Reshaping a nanobody against a DUF4843 protein

The target is a DUF4843 domain-containing protein from Cytophagales, possibly just one domain of it: MVEFQDAVVTSPATSLGKTYPIISVANGAGLQTRRINLVGRQRPNQESIKFSVDAKESTAVEGVHYTLEGGMVTLPANSSFGDCKFNILRAPSAAGTSVVLVLVLEGNGSDIKPNENYKRLGFRITL

The starting binder is a 113-residue nanobody: DVQLQASGGGSVQAGGSLRLSCVASQNLPDDMYWGWYRQVPGSQRERVALIGRDETWLAGSVEGRFTISRDNAKNSIYLQMNNLKPEDSAVYYCRAVKKRSYWGQGTQVTVSS

Computed backbone of the complex, before any changes:
């Protein structure tokens, strides 16, 4: 199973009815790197883990507030860790407002599945 | 069903000017983001100019040369492109977005030296 490290160690945003944490970031924060964990036996070959945006939970707009850097995480052979990379773009600012980006791990499309409890990670982008 | 119509592209010598227009077929909410993106064959689309309710953003490569504006009464945005350079040559696309994204058809801009 794959999971966001931040989702494991950070309290969920339960005051907002969420089961995943929401991390504050600045408008235009640039390249973000978030660790994912492989829980279970390490793989003898490199694996590719897909991640996507939860459209129902997100108000951030692709190409305005963020871009995914291919939407894939590389898990090296014989490793329990990968780096989820994406970019927070400088967008038109509006004082007192924010948008939310929620990332979702999808797994490798076969036998590596997301951990349902820790597959989501939110970002509040202050504009 | 919303349609965006982009126009104003063409050929111009370096140092010249063009004005792109993008018109929506119906009124759109005032809080939508509008913008211009451009694409050279073999590359991904890049952000050129964005406009929100009261705020704008311009790519560093066009800052000081391009201006984005919005006319809500005409359901339109404009891109004024001054001091054009060969590297500005691309297909330009307009976009309007909040939750749903609407794209115009591209308009070709060609800048010769």
């Amino acid at each position: 199973m794959v999971e966001f490290q931040d989702a494991v160690v950070t309290s969920p945003a339960t005051s907002l009815g969420k089961t995943y944490p929401i991390i504050s970031v600045a408008n235009g924060a640039g390249l973000q790197t978030r660790r994912i964990n492989l829980v279970g036996r390490q793989r003898p070959n490199q694996e590719s883990i897909k991640f996507s945006v939860d459209a129902k939970e997100s108000t951030a707009v692709e190409g305005v507030h963020y871009t995914l850097e291919g939407g894939m995480v590389t898990l090296p052979a014989n490793s329990s860790f990968g780096d989820c990379k994406f970019n927070i773009l400088r967008a038109p600012s509006a004082a007192g407002t924010s948008v939310v980006l929620v990332l979702v791990l999808e797994g490798n499309g076969s036998d590596i599945k997301p951990n349902e409890n820790y597959k989501r990670l939110g970002f509040r982008i202050t504009l | 069903d919303v349609q965006l119509q982009a126009s104003g592209g063409g050929s111009v010598q370096a140092g010249g000017s063009l004005r792109l227009s993008c018109v929506a077929s119906q009124n759109l909410p005032d809080d939508m983001y509008w913008g211009w993106y451009r694409q050279v064959p073999g590359s991904q689309r890049e952000r050129v100019a964005l406009i929100g309710r009261d705020e704008t953003w311009l790519a560093g490569s066009v800052e000081g040369r391009f201006t984005i504006s919005r006319d809500n009464a005409k359901n339109s945005i404009y891109l004024q492109m001054n001091n054009l350079k060969p590297e500005d040559s691309a297909v330009y696309y307009c976009r309007a977005v909040k939750k749903r994204s609407y794209w115009g058809q591209g308009t070709q801009v060609t800048v010769s030296s």

The site is mostly loop, centred on target residues V61 to H65 and L89 to A94. Numbering runs sequentially along each chain, with no antibody scheme. The binder covers the site with Y33 from CDR1, L50, E55 and W57 from CDR2, and R95 and V97 from CDR3, while its framework residues Y37 and R47 hydrogen-bond to the target's backbone. All structures and effects here come from computation, and none from experiment.

Each candidate is compared with the parent sequence, the best design up to that point. Substitutions are always in the binder.

What happens with L50->Y, where the leucine rests on the target's V64 and P92? The candidate ranks lower and has no dependable binding pose. A rigid ring with a polar tip probably fits this nonpolar spot less well than leucine.

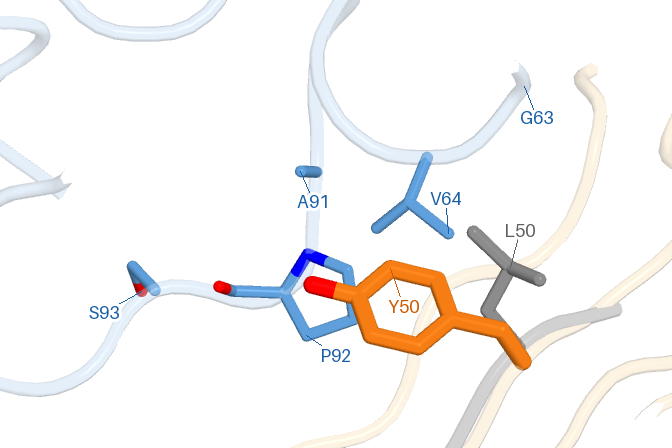
L50->Y overlaid on the parent's pose near target V64 and P92, with the old side chain gray, the new one orange and target residues blue. Dashes in these pictures mark polar contacts in a single prediction; some don't hold up in repeat predictions, and the text doesn't count them.

And V97->A, which trims a side chain lying against the target's V61? The predicted gain is large, and this becomes the parent sequence. Alanine only grazes V61, but the binder's Y33 now reaches that residue. Removing bulk may let the tyrosine settle more closely.

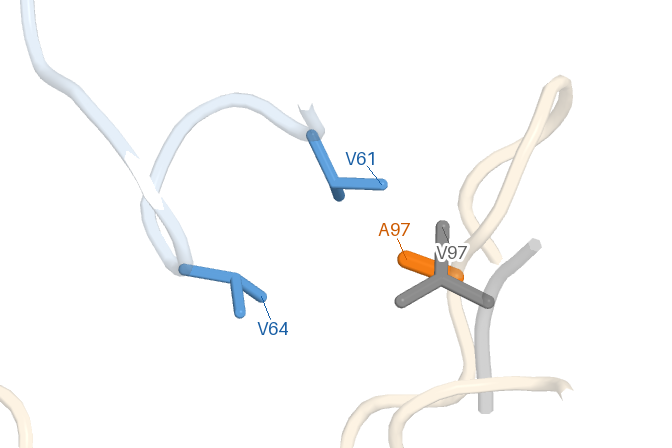
V97->A beside target V61 and V64.

Y33 now contacts the target's V61, V64, H65 and P92 and hydrogen-bonds to H65, so what does Y33->R do? It brings a large predicted loss, with no reliable pose. Arginine can donate hydrogen bonds, but a flexible, charged chain is likely a poor replacement for a ring among these mostly nonpolar neighbours.

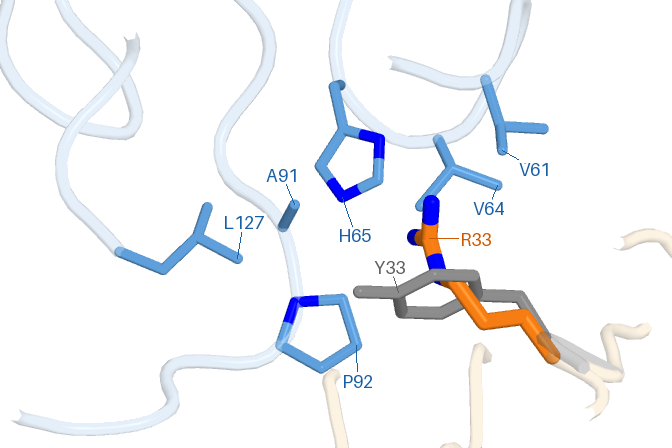
Y33->R overlaid on the parent's pose near target V61, V64, H65 and P92.

What about Y33->N/L50->V/E55->D? This shortens the tyrosine, the leucine on target V64 and P92, and a glutamate lying along target P92, S93 and A94. The candidate ranks far lower and cannot be placed with confidence. Together the shorter side chains may leave too much surface uncovered, though no single one can be blamed.

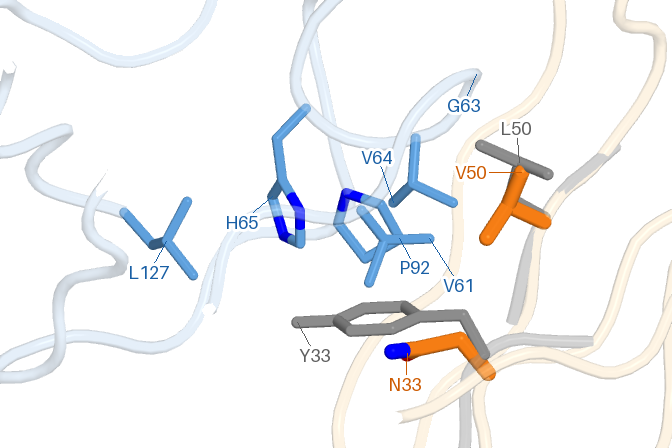
Y33->N and L50->V overlaid on the parent's pose near target V64, H65 and P92.

How does D54->S/E55->L/K98->R fare? D54 has no lasting contact, E55 lies along target P92 to A94, and K98 brushes target V61. The predicted loss is large, and the pose is uncertain. Leucine removes a polar group beside the target's S93, which might matter, but the three effects cannot be separated.

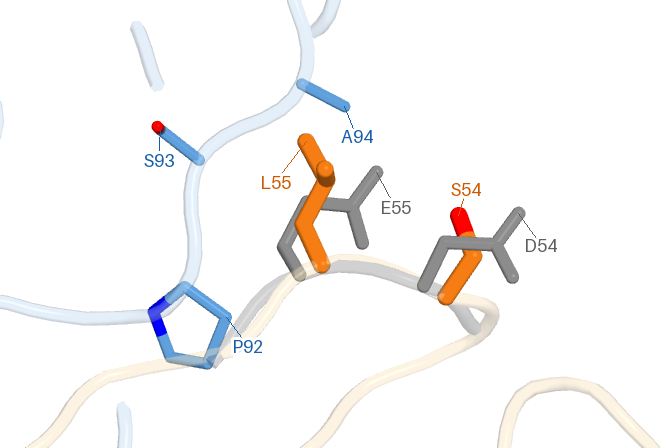
E55->L and D54->S near target P92, S93 and A94.

What of Y33->K/L50->V/A97->V, which changes both residues on target V64 and P92, along with the alanine grazing V61? It ranks far lower, without a trustworthy pose. Losing the ring and restoring the less favoured valine at 97 are both plausible causes.

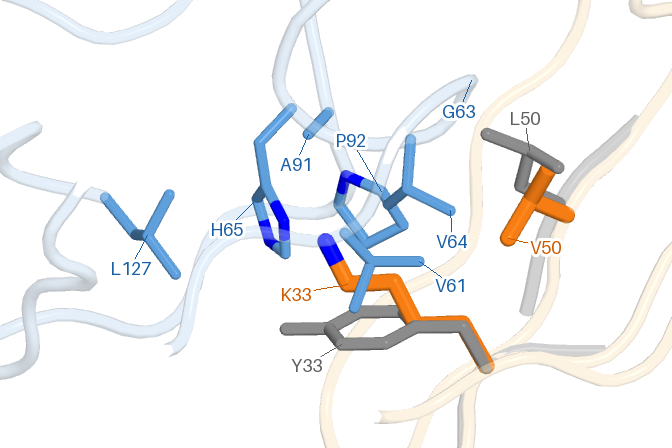
Y33->K and L50->V overlaid on the parent's pose near target V61, V64, H65 and P92.

Does L50->M, exchanging one nonpolar side chain for another against target V64 and P92, make a difference? It gives a predicted loss. Methionine touches the same residues, and the binder's E55 even gains hydrogen bonds to target S93, so the contacts do not explain the result. The greater flexibility of methionine may carry a cost.

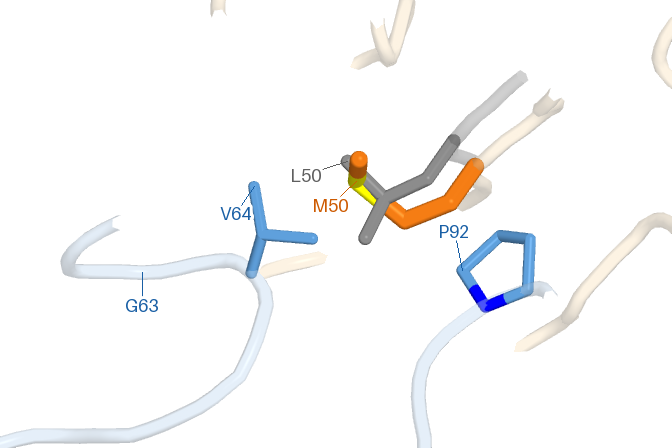
L50->M beside target G63, V64 and P92.

R95 forms a salt bridge with the target's E62 and hydrogen-bonds to its backbone, so what follows from R95->T? The candidate ranks lower. Threonine keeps no stable hold on the target, and the binder's R47 also loses its hydrogen bond to the backbone of target V64. Arginine's reach and positive charge both seem useful here.

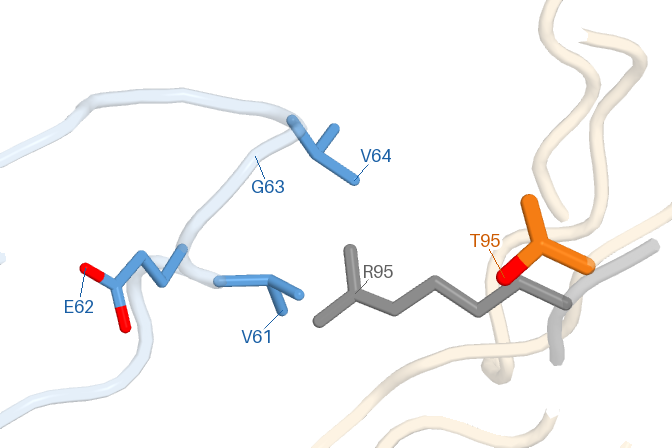
R95->T near target V61, E62, G63 and V64.

What if the substitutions are E55->N/R95->Y/K98->Y, replacing the binder's contacts with target P92 to A94, E62 and, faintly, V61? A large predicted loss follows, and no convincing pose emerges. Tyrosine cannot form the salt bridge to E62, a likely contributor, although the other substitutions may share the cost.

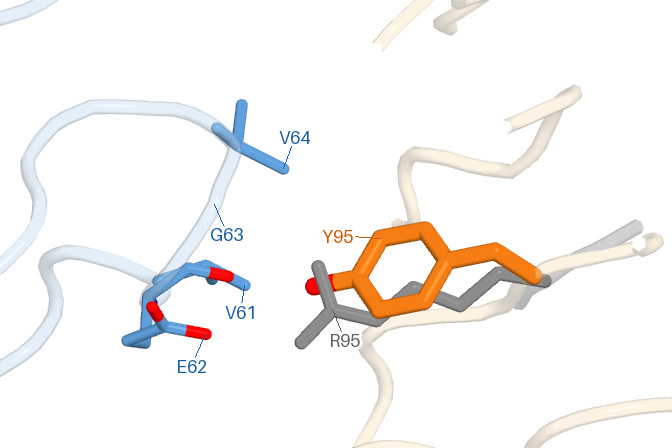
R95->Y overlaid on the parent's pose near target V61 to V64.

How about E55->N alone, in place of the glutamate along target P92, S93 and A94? This ranks higher and becomes the parent sequence. Asparagine keeps contact with P92 and hydrogen-bonds to the backbone of S93. A shorter, neutral amide appears to suit this uncharged stretch, and the previous candidate's loss probably came from its tyrosines.

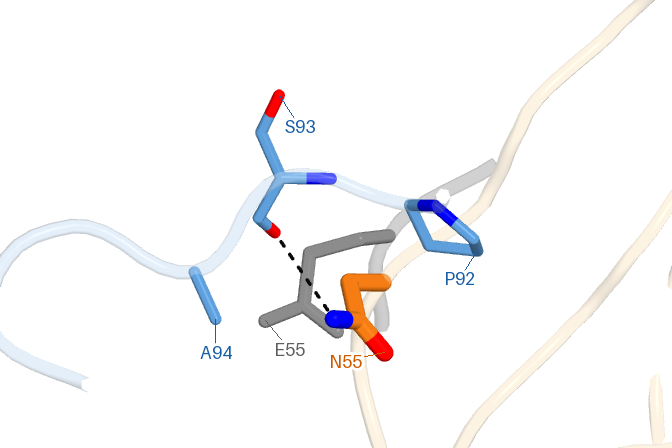
E55->N beside target P92, S93 and A94.

With N55 in place, what does A97->V do to the position that grazes target V61? The result is a large predicted loss. Valine presses against V61 again, while the binder's Y33 loses that contact. This mirrors the earlier trimming and suggests that the two binder side chains compete for room.

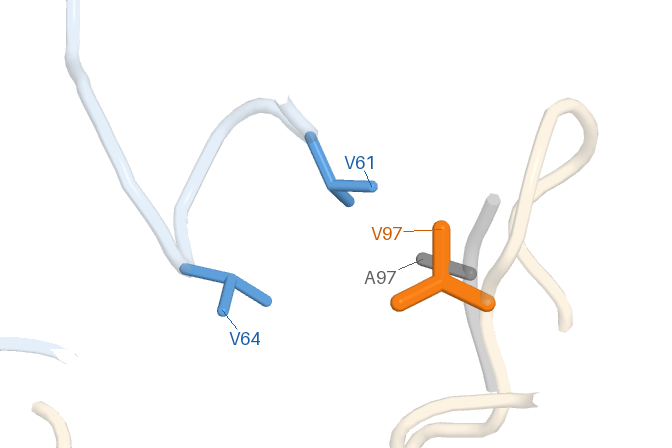
A97->V beside target V61 and V64.

What comes of M32->Y, at a CDR1 position with no persistent target contact? The ranking is essentially unchanged, and the parent sequence stays. Tyrosine does not engage the target either, which probably explains the indifference.

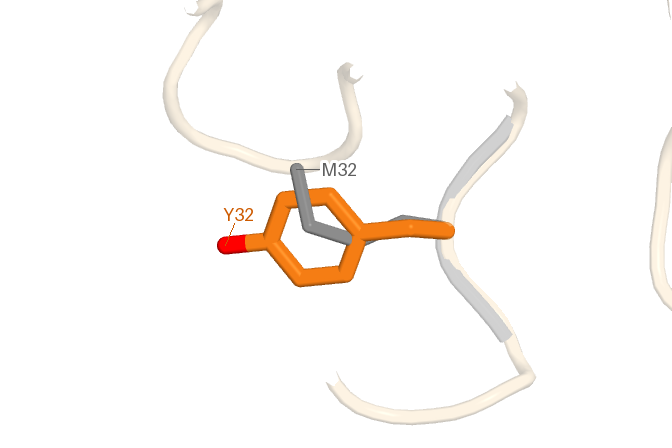
M32->Y, with no target residue close enough to be drawn.

Where does L50->F/T56->S/A97->Y land? L50 rests on target V64 and P92, T56 skims P92 and S93, and A97 grazes V61. It lands far lower in the ranking, with no dependable pose. Crowding is a reasonable guess, since rings enter two positions where a bulkier residue has already ranked lower.

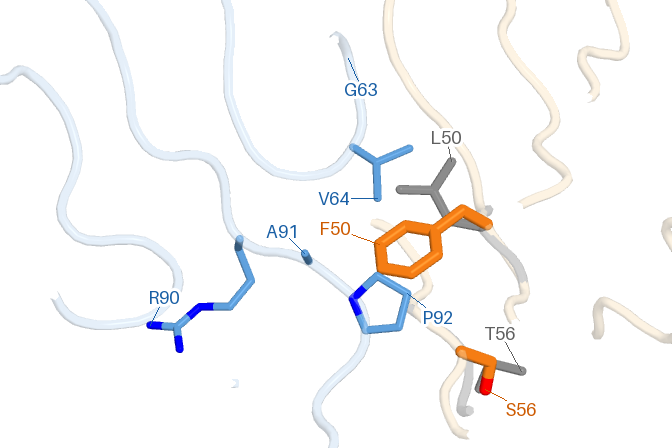
L50->F and T56->S overlaid on the parent's pose near target V64, R90 and P92.

What is the effect of N55->H/R95->N/K99->A? In the parent, N55 touches target P92 and bonds to the backbone of S93, R95 pairs with E62, and K99 hydrogen-bonds to the backbone of target A55 and S58. The predicted loss is large, and the binder's placement is unresolved. Disturbing several polar anchors at once is the likely cause, with their shares unknown.

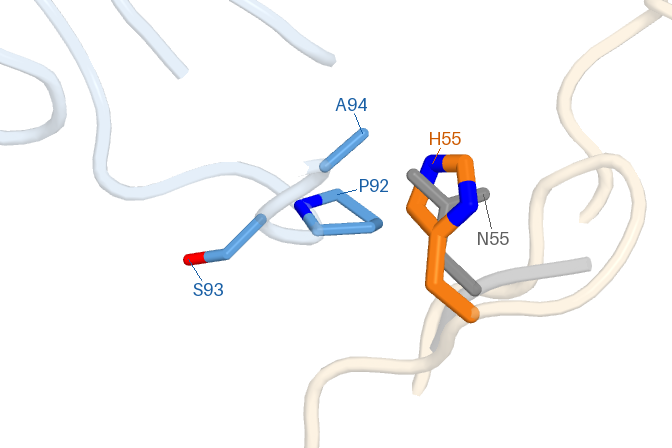
N55->H near target P92, S93 and A94.

And Y33->F/L50->M/K99->N, which alters the tyrosine bonded to target H65, the leucine on V64 and P92, and the lysine bonded to A55 and S58? This candidate ranks far lower and lacks a reliable pose. Phenylalanine has no hydroxyl to offer H65, but methionine at 50 is already unfavourable and K99 changes too, so the hydroxyl's worth is not isolated.

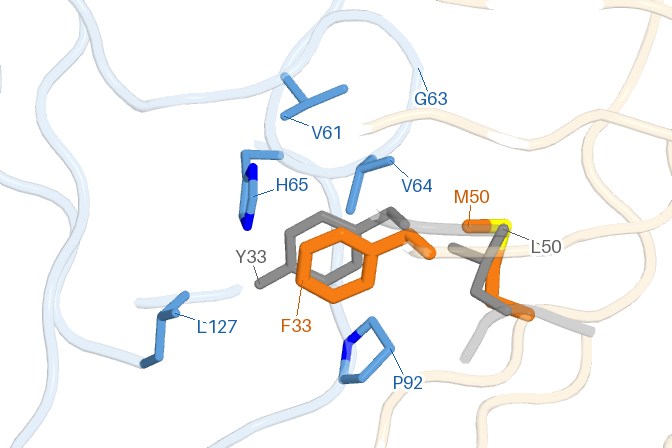
Y33->F and L50->M near target V61, V64, H65 and P92.

What does Y33->N do by itself, at the position touching target V61, V64, H65 and P92? It produces a large predicted loss, again without a credible pose. Like arginine, asparagine can form hydrogen bonds but has no aromatic ring, so tyrosine's broad face probably matters.

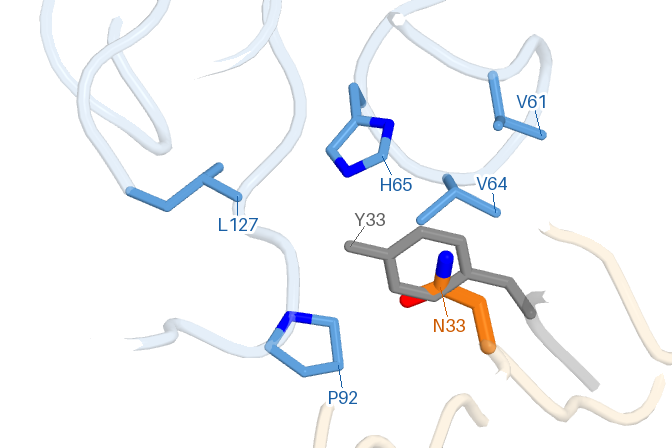
Y33->N near target V61, V64, H65 and P92.

How does L50->I/G52->H/S101->T compare, given that L50 rests on target V64 and P92 while G52 and S101 make no lasting contact? It is a predicted gain, and all three substitutions enter the parent sequence. Isoleucine keeps both contacts, while H52 and T101 form no steady ones. The binder's Y37 recovers its starting hydrogen bond to the backbone of target G63, and Y33 and N55 lose contact with P92. The binder may sit a little differently, but no single substitution can take the credit.

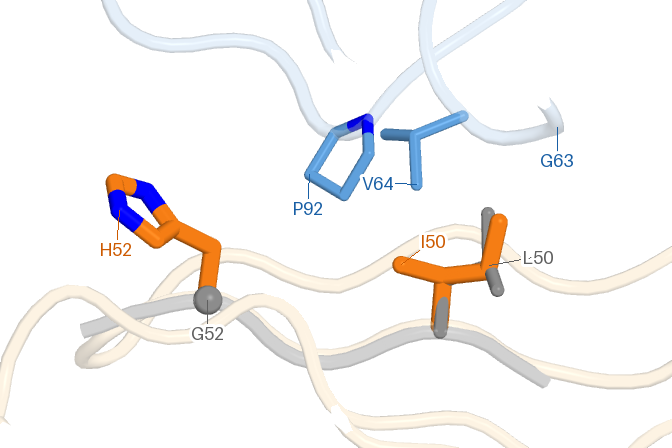
L50->I and G52->H near target G63, V64 and P92.

N55 now lies against the target's S93, so what happens with N55->G? The candidate ranks lower. Glycine only skims P92 and S93, although the binder's Y33 and H52 pick up contact with P92, and D54 with A94. These apparently do not make up for the missing side chain, and glycine may also loosen the loop.

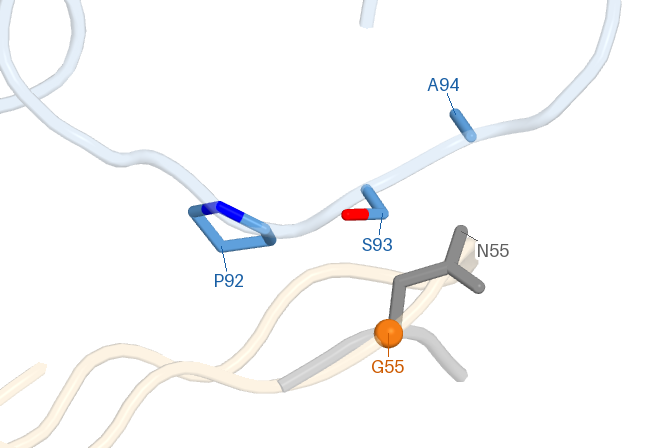
N55->G beside target P92, S93 and A94.

What about K98->R, where the lysine brushes target V61? There is no appreciable predicted change, and the parent sequence is kept. Arginine preserves the charge and the same faint contact. This suggests that K98->R was not the main problem in D54->S/E55->L/K98->R, although the parent has since changed.

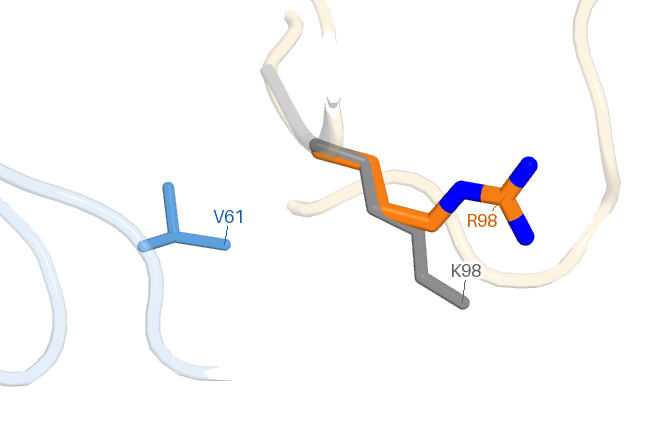
K98->R beside target V61.

The best design carries L50->I/G52->H/E55->N/V97->A/S101->T, ranks far higher than the start and has a confidently predicted interface: DVQLQASGGGSVQAGGSLRLSCVASQNLPDDMYWGWYRQVPGSQRERVAIIHRDNTWLAGSVEGRFTISRDNAKNSIYLQMNNLKPEDSAVYYCRAAKKRTYWGQGTQVTVSS

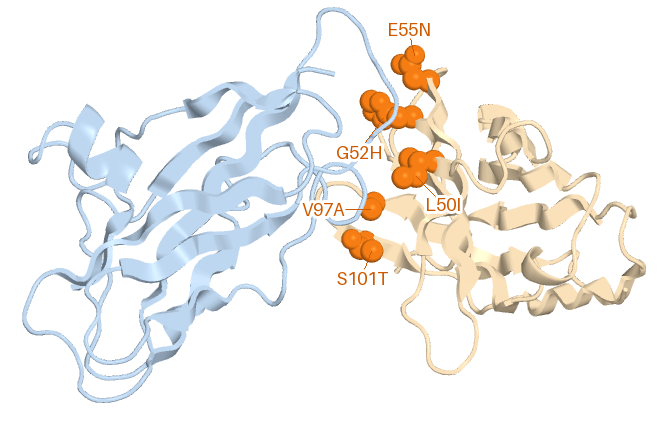
The whole final complex, with the target pale blue, the binder pale orange and the side chains that differ from the start as orange spheres.

So what does this target want from a binder? The predictions favour tyrosine at 33, covering the target's V61, V64 and H65 and hydrogen-bonding to H65, with a small alanine at 97 that seems to leave it room. At 50 they favour a branched nonpolar side chain on target V64 and P92, either leucine or, in the company of H52 and T101, isoleucine. They prefer asparagine at 55 beside target S93, and arginine at 95 to pair with E62.

The binder's Y37 and R47 hydrogen-bond to the target's backbone at G63, V64 and R90, and W57 lies against R90 and P92. These three carry part of the modelled interface but were never varied. Positions 32 and 98 each tolerate the one substitution tried alone.

The predictions argue against arginine or asparagine at 33, tyrosine or methionine at 50, glutamate or glycine at 55, giving up the arginine at 95, and added bulk at 97. They also caution against judging by contacts alone, since several candidates make new ones and still rank lower.